# Minibinder edits against a DUF2284 domain-containing protein

The target is a DUF2284 domain-containing protein from a Nitrososphaerales archaeon.

Target sequence: MPKLARLRADAKELCELAIKNGASHAKVIRSEQVVVDERVLLKCRYPPCKWYGQCLMCPPYTPSPQEFSRYLKKYRYAVIIQFEFPYPEELAKKIRNGNDVLPSLFKEMDYRDESFNISWKELHRLVSTIEREAFNRGYYFVTGLVGASCIFCEKCDPNMPCKHPYEARPSMESVGIDVYATTKKVGLDFVFSPRDRITLTGLVLLD

Starting binder sequence: GLSPFLIWLIRQFIGNLLGSREADGLSKEDLFRKALRIVRPLLADSDDAADLDEARFREIFEEAPREYLEYVRR

All structures and outcomes here are computed predictions of the interface, with no measurement behind them.

## Trial 1

The binder edits p.Leu17Ser/p.Lys34Met bring a large predicted loss against the starting design, which remains the incumbent. Binder Leu17, on helix 1, rests against target Phe135, while binder Lys34 only grazes target Tyr140. The variant cannot be placed reliably on the target. Losing hydrophobic cover over Phe135 is a plausible cause.

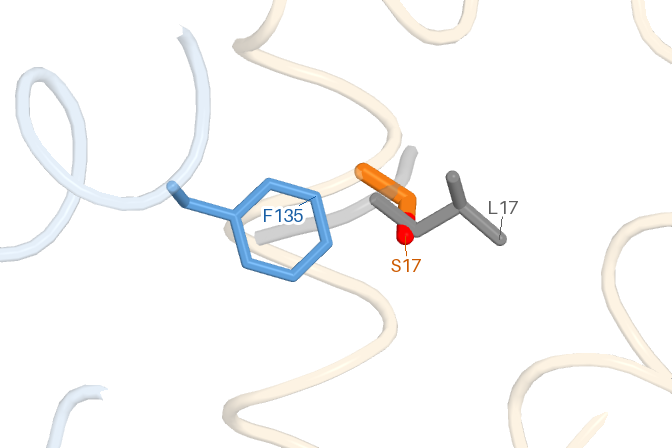
The p.Leu17Ser edit beside target Phe135, with the old side chain gray, the new one orange and the target blue. Here and below, any dashes link polar atoms that lie close in one sampled model; the discussion ignores those that don't recur across predictions.

## Trial 2

With p.Trp8Gln/p.Arg21Gln/p.Glu63Lys, predicted affinity is much lower. Binder Trp8 lies against target Thr143, Arg169 and Pro170 and hydrogen-bonds to the Ala168 backbone. In a shifted pose, Gln8 instead meets target Met57, Cys162 and Pro165. Binder Gln21 keeps its backbone hydrogen bond to target Asn136 but loses the packing, and binder Lys63 makes no lasting contact. The missing aromatic ring may contribute.

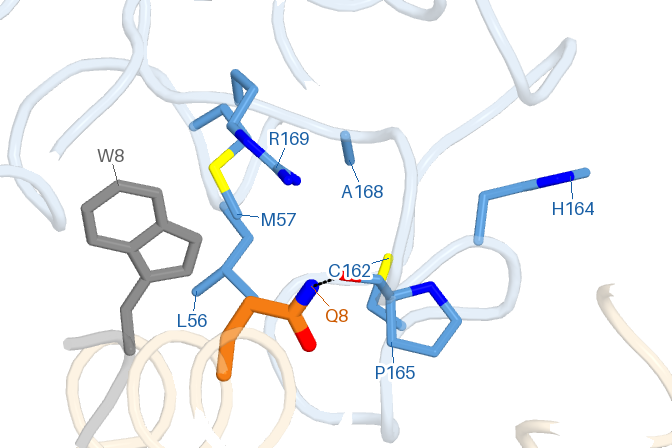
The p.Trp8Gln edit among target Met57, Cys162, Pro165, Ala168 and Arg169.

## Trial 3

The variant p.Leu9Ala/p.Phe13Tyr/p.Ile60Asn/p.Arg73Phe scores far below the incumbent. Beforehand, binder Leu9 touches target Tyr71, and binder Phe13 meets target Phe135 and Tyr140; the other edited positions hardly reach the target. No dependable pose emerges, so the contacts cannot say which edit is responsible.

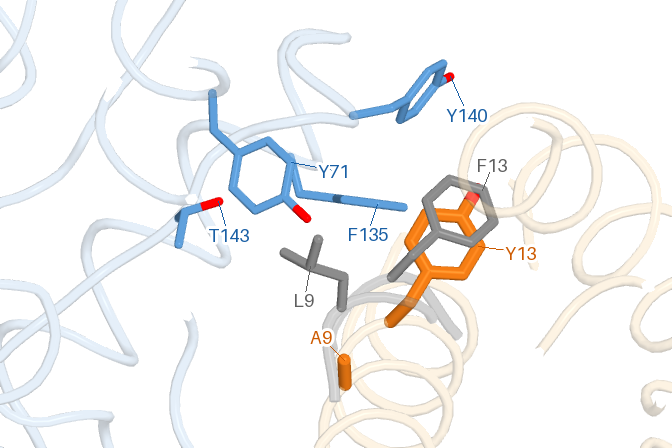
The p.Phe13Tyr/p.Leu9Ala edits with target Tyr71, Phe135, Tyr140 and Thr143.

## Trial 4

For p.Phe5Gln/p.Gln12Met/p.Leu42Phe, the predicted effect is strongly negative. In the incumbent, Phe5 covers target Pro63 and Tyr71, Gln12 hydrogen-bonds to the backbone of target Pro165, and Leu42 touches target Phe141. The variant's placement is uncertain. Removing a ring, removing a polar amide or crowding Phe141 could each be costly.

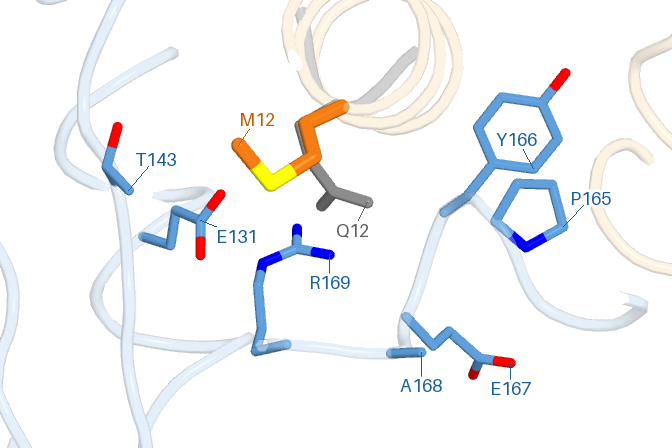
The p.Gln12Met edit near target Glu131, Pro165, Tyr166 and Arg169.

## Trial 5

The pair p.Phe5Asn/p.Ala64Arg gives a large predicted loss. Binder Ala64, on helix 5, sits against target Tyr166 and hydrogen-bonds to it through its own backbone. The variant has no trustworthy pose, but arginine may be too bulky there, and asparagine probably cannot replace the nonpolar face of binder Phe5.

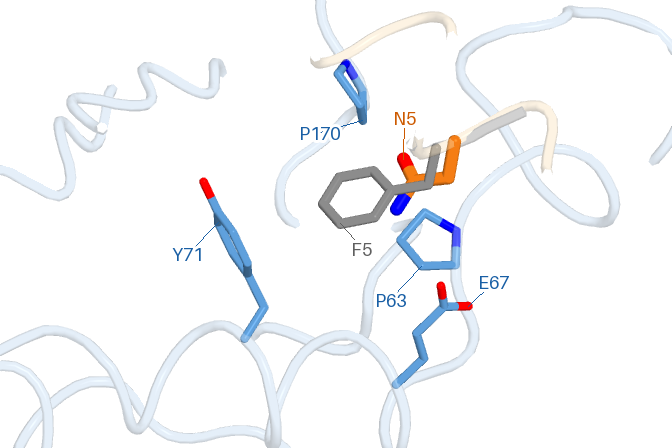
The p.Phe5Asn edit laid onto the earlier design's pose, with target Pro63, Glu67, Tyr71 and Pro170.

## Trial 6

With p.Trp8Tyr/p.Asn16Leu/p.Glu67Asp/p.Tyr71Trp, predicted affinity is higher, and this design becomes the incumbent. Binder Tyr8 keeps tryptophan's contacts with target Arg169, Pro170 and the Ala168 backbone, though not Thr143. Binder Leu16 replaces hydrogen bonds to target Glu131 and Arg132 with packing, and still meets Phe135. Leucine may suit the hydrocarbon stems of those charged side chains, although no edit is isolated. Binder positions 67 and 71 make no persistent contact before or after.

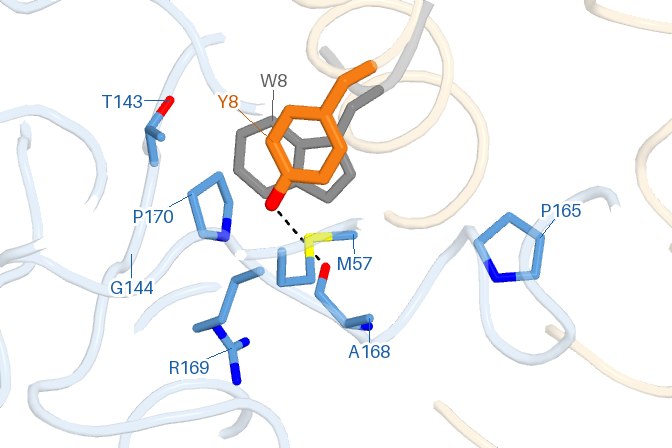
The p.Trp8Tyr edit with target Thr143, Ala168, Arg169 and Pro170.

## Trial 7

The set p.Tyr8His/p.Gln12Trp/p.Gly15Trp/p.Ala64Phe scores far below the new incumbent. Binder His8 only brushes target Leu56, giving up tyrosine's hydrogen bond and packing, while binder Trp12 and Phe64 lose hold of the target. The pose moves, and binder Trp15 now meets target Tyr166. The added bulk may keep helix 1 from seating as before.

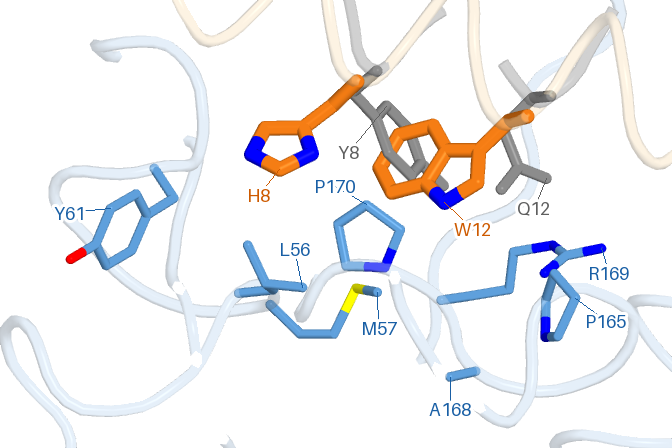
The p.Tyr8His/p.Gln12Trp edits with target Leu56, Pro165, Ala168 and Pro170.

## Trial 8

After p.Arg11Lys/p.Ala64Ile, predicted affinity is much lower. Binder position 11 moves from target Tyr166 to Pro165, while binder Ile64 retains alanine's contacts with Tyr166. As the binder repositions, its Phe5 and Leu9 leave target Tyr71 and its Gln12 loses the hydrogen bond to target Pro165. Other contacts form, so the size of the loss is not clearly explained.

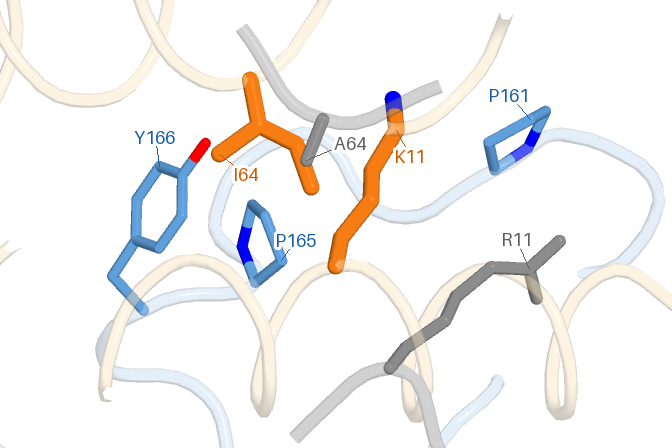
The p.Arg11Lys/p.Ala64Ile edits beside target Pro161, Pro165 and Tyr166.

## Trial 9

The edits p.Phe13Met/p.Ser20Glu/p.Arg21Ile have a strongly negative predicted effect. The original binder residues together cover target Phe135, Asn136 and Tyr140. The variant finds no convincing pose, perhaps because so much of the surface facing that patch changes at once.

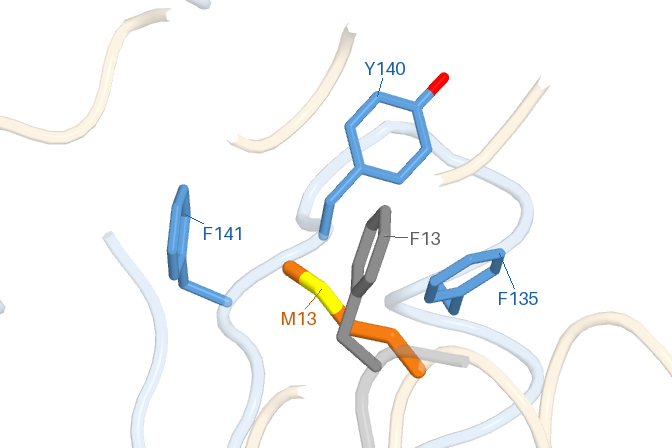
The p.Phe13Met edit with target Phe135, Tyr140 and Phe141.

## Trial 10

The pair p.Phe13Arg/p.Pro41Ala yields a predicted gain and is carried forward. Where binder Phe13 leans on target Phe135 and Tyr140, Arg13 hydrogen-bonds to the backbone of target Tyr140 and Val142, probably because its long side chain brings donors within reach of the carbonyls. Binder Ala41 adds a contact with target Phe141 that proline lacks. Either edit could be responsible.

The pose also shifts. Binder Pro4 and Phe5 reach target Leu56, while binder Phe5 and Leu9 leave target Tyr71. That departure also occurs in trial 8, so it need not be harmful in itself.

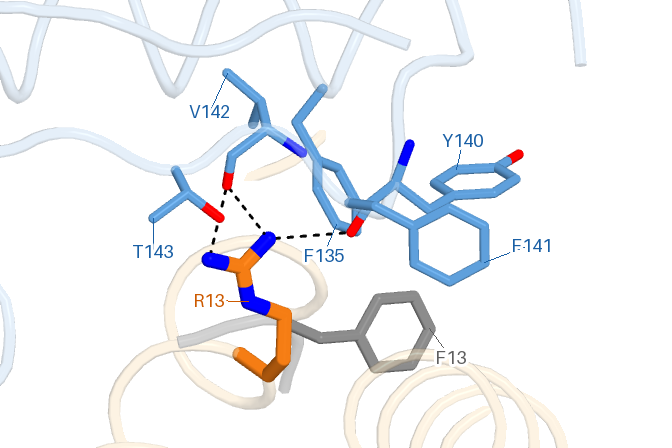
The p.Phe13Arg edit with target Phe135, Tyr140, Phe141 and Val142.

## Trial 11

The variant p.Phe5Val/p.Arg11Met/p.Ser20Glu/p.Asp67Lys scores far below the incumbent. Binder Phe5 by now nestles among target Leu56, Tyr61, Thr62, Pro63 and Pro170; valine reaches only Tyr61, suggesting it is too small. Binder Met11 loses a hydrogen bond to the target Cys162 backbone, and binder Lys67 loses its predecessor's bond to target Tyr166. Binder Glu20 gains a hydrogen bond to target Tyr140, but binder Glu22 gives up its own.

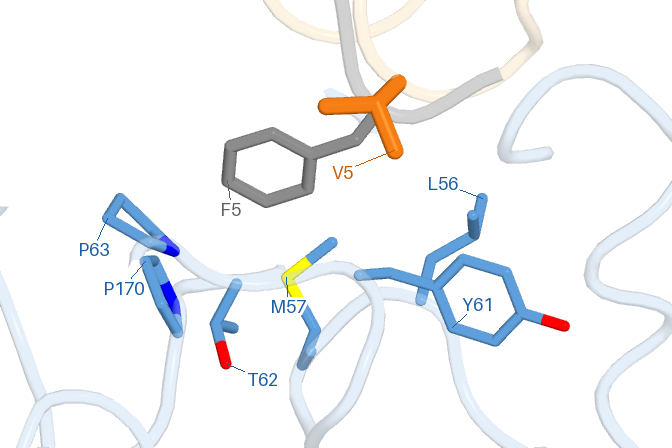
The p.Phe5Val edit among target Leu56, Tyr61, Thr62, Pro63 and Pro170.

## Trial 12

For p.Phe5Leu/p.Ile7Trp/p.Leu42Lys, the result is a large predicted loss. Binder Leu5 retains only target Leu56, so hydrophobicity alone seems insufficient here. Binder Trp7 still touches target Pro161, and binder Lys42 keeps target Phe141 while adding a hydrogen bond to Thr143. Position 5 is a likely contributor, though a charge beside Phe141 may also cost something.

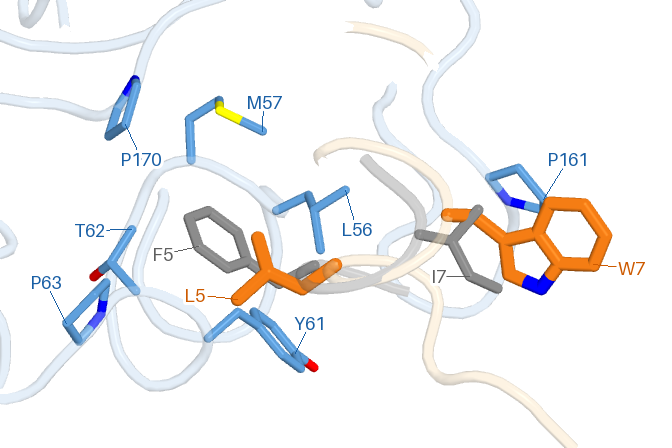
The p.Phe5Leu/p.Ile7Trp edits with target Leu56, Tyr61, Pro63 and Pro161.

## Trial 13

With p.Gln12Arg/p.Asp30Glu/p.Pro65Arg, the predicted effect is positive, giving a new incumbent. Binder Gln12 merely rests against target Arg169, whereas Arg12 forms a salt bridge with target Glu131, hydrogen-bonds to the backbone of Pro165 and Tyr166, and lies along Tyr166. These gains appear to outweigh the nearby positive charge of Arg169. Binder positions 30 and 65 make no stable target contact, so Arg12 is the likely, though unproven, source.

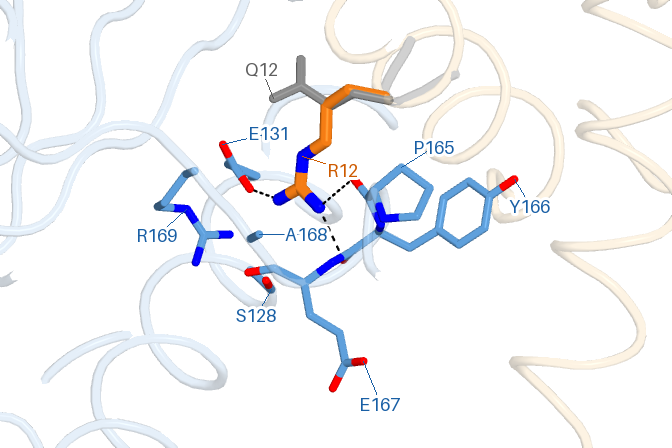
The p.Gln12Arg edit with target Glu131, Pro165, Tyr166 and Arg169.

## Trial 14

The edits p.Ser20Ile/p.Ile38Val/p.Ala64Arg leave predicted affinity much lower. Binder Ile20 adds target Asn136 to its Phe135 contact, but the shorter binder Val38 keeps only target Tyr140 and loses Phe141. Binder Arg64 touches target Tyr166 without alanine's backbone hydrogen bond. Every replacement of Ala64 so far accompanies a loss, suggesting a preference for a small residue.

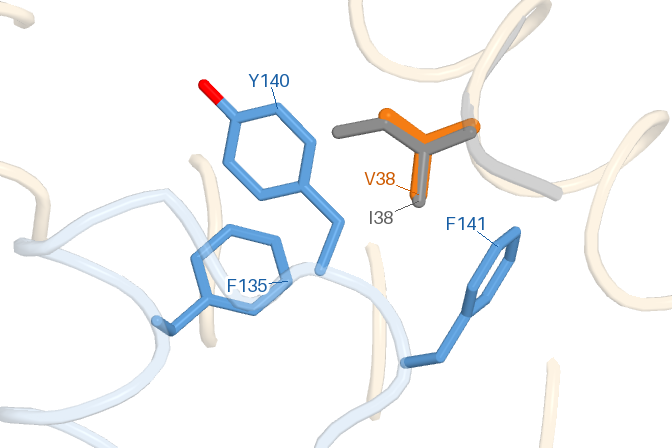
The p.Ile38Val edit beside target Phe135, Tyr140 and Phe141.

## Trial 15

The pair p.Leu6Ser/p.Trp71Tyr scores about level with the incumbent, which is kept. Binder position 6 has no lasting target contact in either form. Binder Trp71 by now lies against target Tyr166 and Glu167; tyrosine preserves that packing but drops the hydrogen bond to Glu167. That bond may matter little, or be offset by a new one from binder Arg12 to target Ser128.

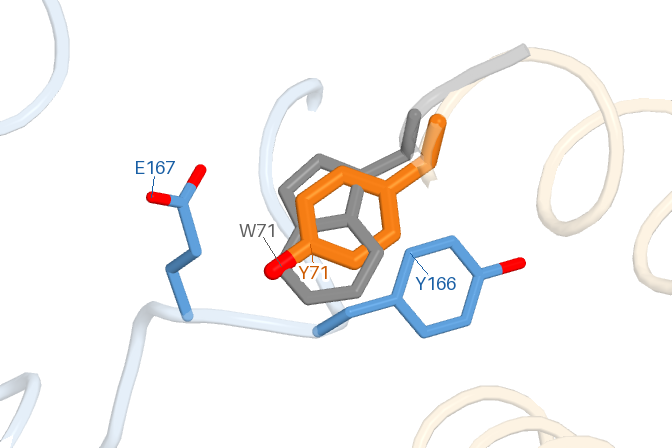
The p.Trp71Tyr edit beside target Tyr166 and Glu167.

## Trial 16

The set p.Leu16Tyr/p.Lys34Val/p.Asp45Ser produces a large predicted loss. Binder Tyr16 keeps leucine's packing and adds hydrogen bonds to target Glu131 and Arg169. However, binder Val34 loses lysine's hydrogen bond and packing with target Tyr140, and binder Ser45 loses the salt bridge to target Lys74. Those losses may outweigh the new bonds, or the larger ring may unsettle helix 1.

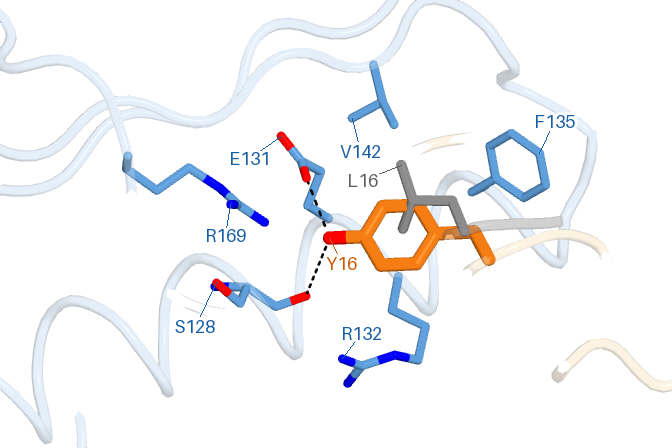
The p.Leu16Tyr edit with target Glu131, Arg132, Phe135 and Arg169.

## What the predictions favor

The best design comes from trial 13 and scores far above the start. It carries p.Trp8Tyr/p.Gln12Arg/p.Phe13Arg/p.Asn16Leu/p.Asp30Glu/p.Pro41Ala/p.Pro65Arg/p.Glu67Asp/p.Tyr71Trp.

Final binder sequence: GLSPFLIYLIRRRIGLLLGSREADGLSKEELFRKALRIVRALLADSDDAADLDEARFREIFEEARRDYLEWVRR

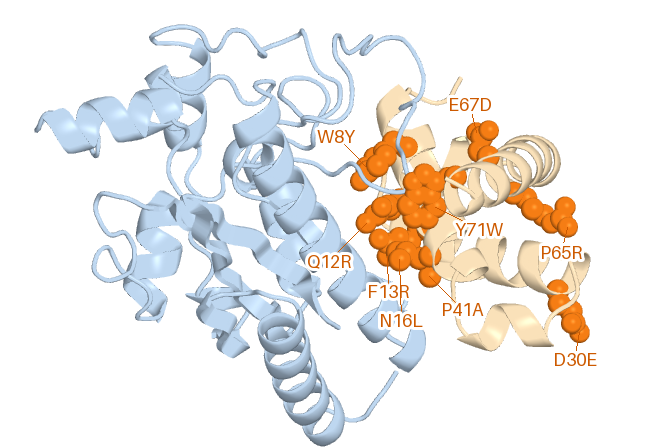
The whole final complex, with the target pale blue, the binder pale orange and side chains that differ from the start as orange spheres.

Because every trial combines edits, preferences at single positions are inferences. Binder helix 1 carries much of the modelled interface. The predictions favor phenylalanine at 5, spanning target Leu56 and Pro63, and a large hydrogen-bonding aromatic such as tyrosine at 8, reaching target Ala168. Arginines at 12 and 13 supply donors to the target backbone, with Arg12 also pairing with target Glu131. Leucines at 16 and 17 cover target Phe135.

Elsewhere, the predictions favor binder Lys34, Ile38, Ala41 and Leu42 around target Tyr140 and Phe141, and an acid at 45 facing target Lys74. Beside target Tyr166, they favor alanine at binder position 64 and accept tryptophan or tyrosine at 71. They argue against smaller or polar residues at 5, glutamine or histidine at 8, bulk at 64, and shortening the side chains at 17, 34, 38 or 45.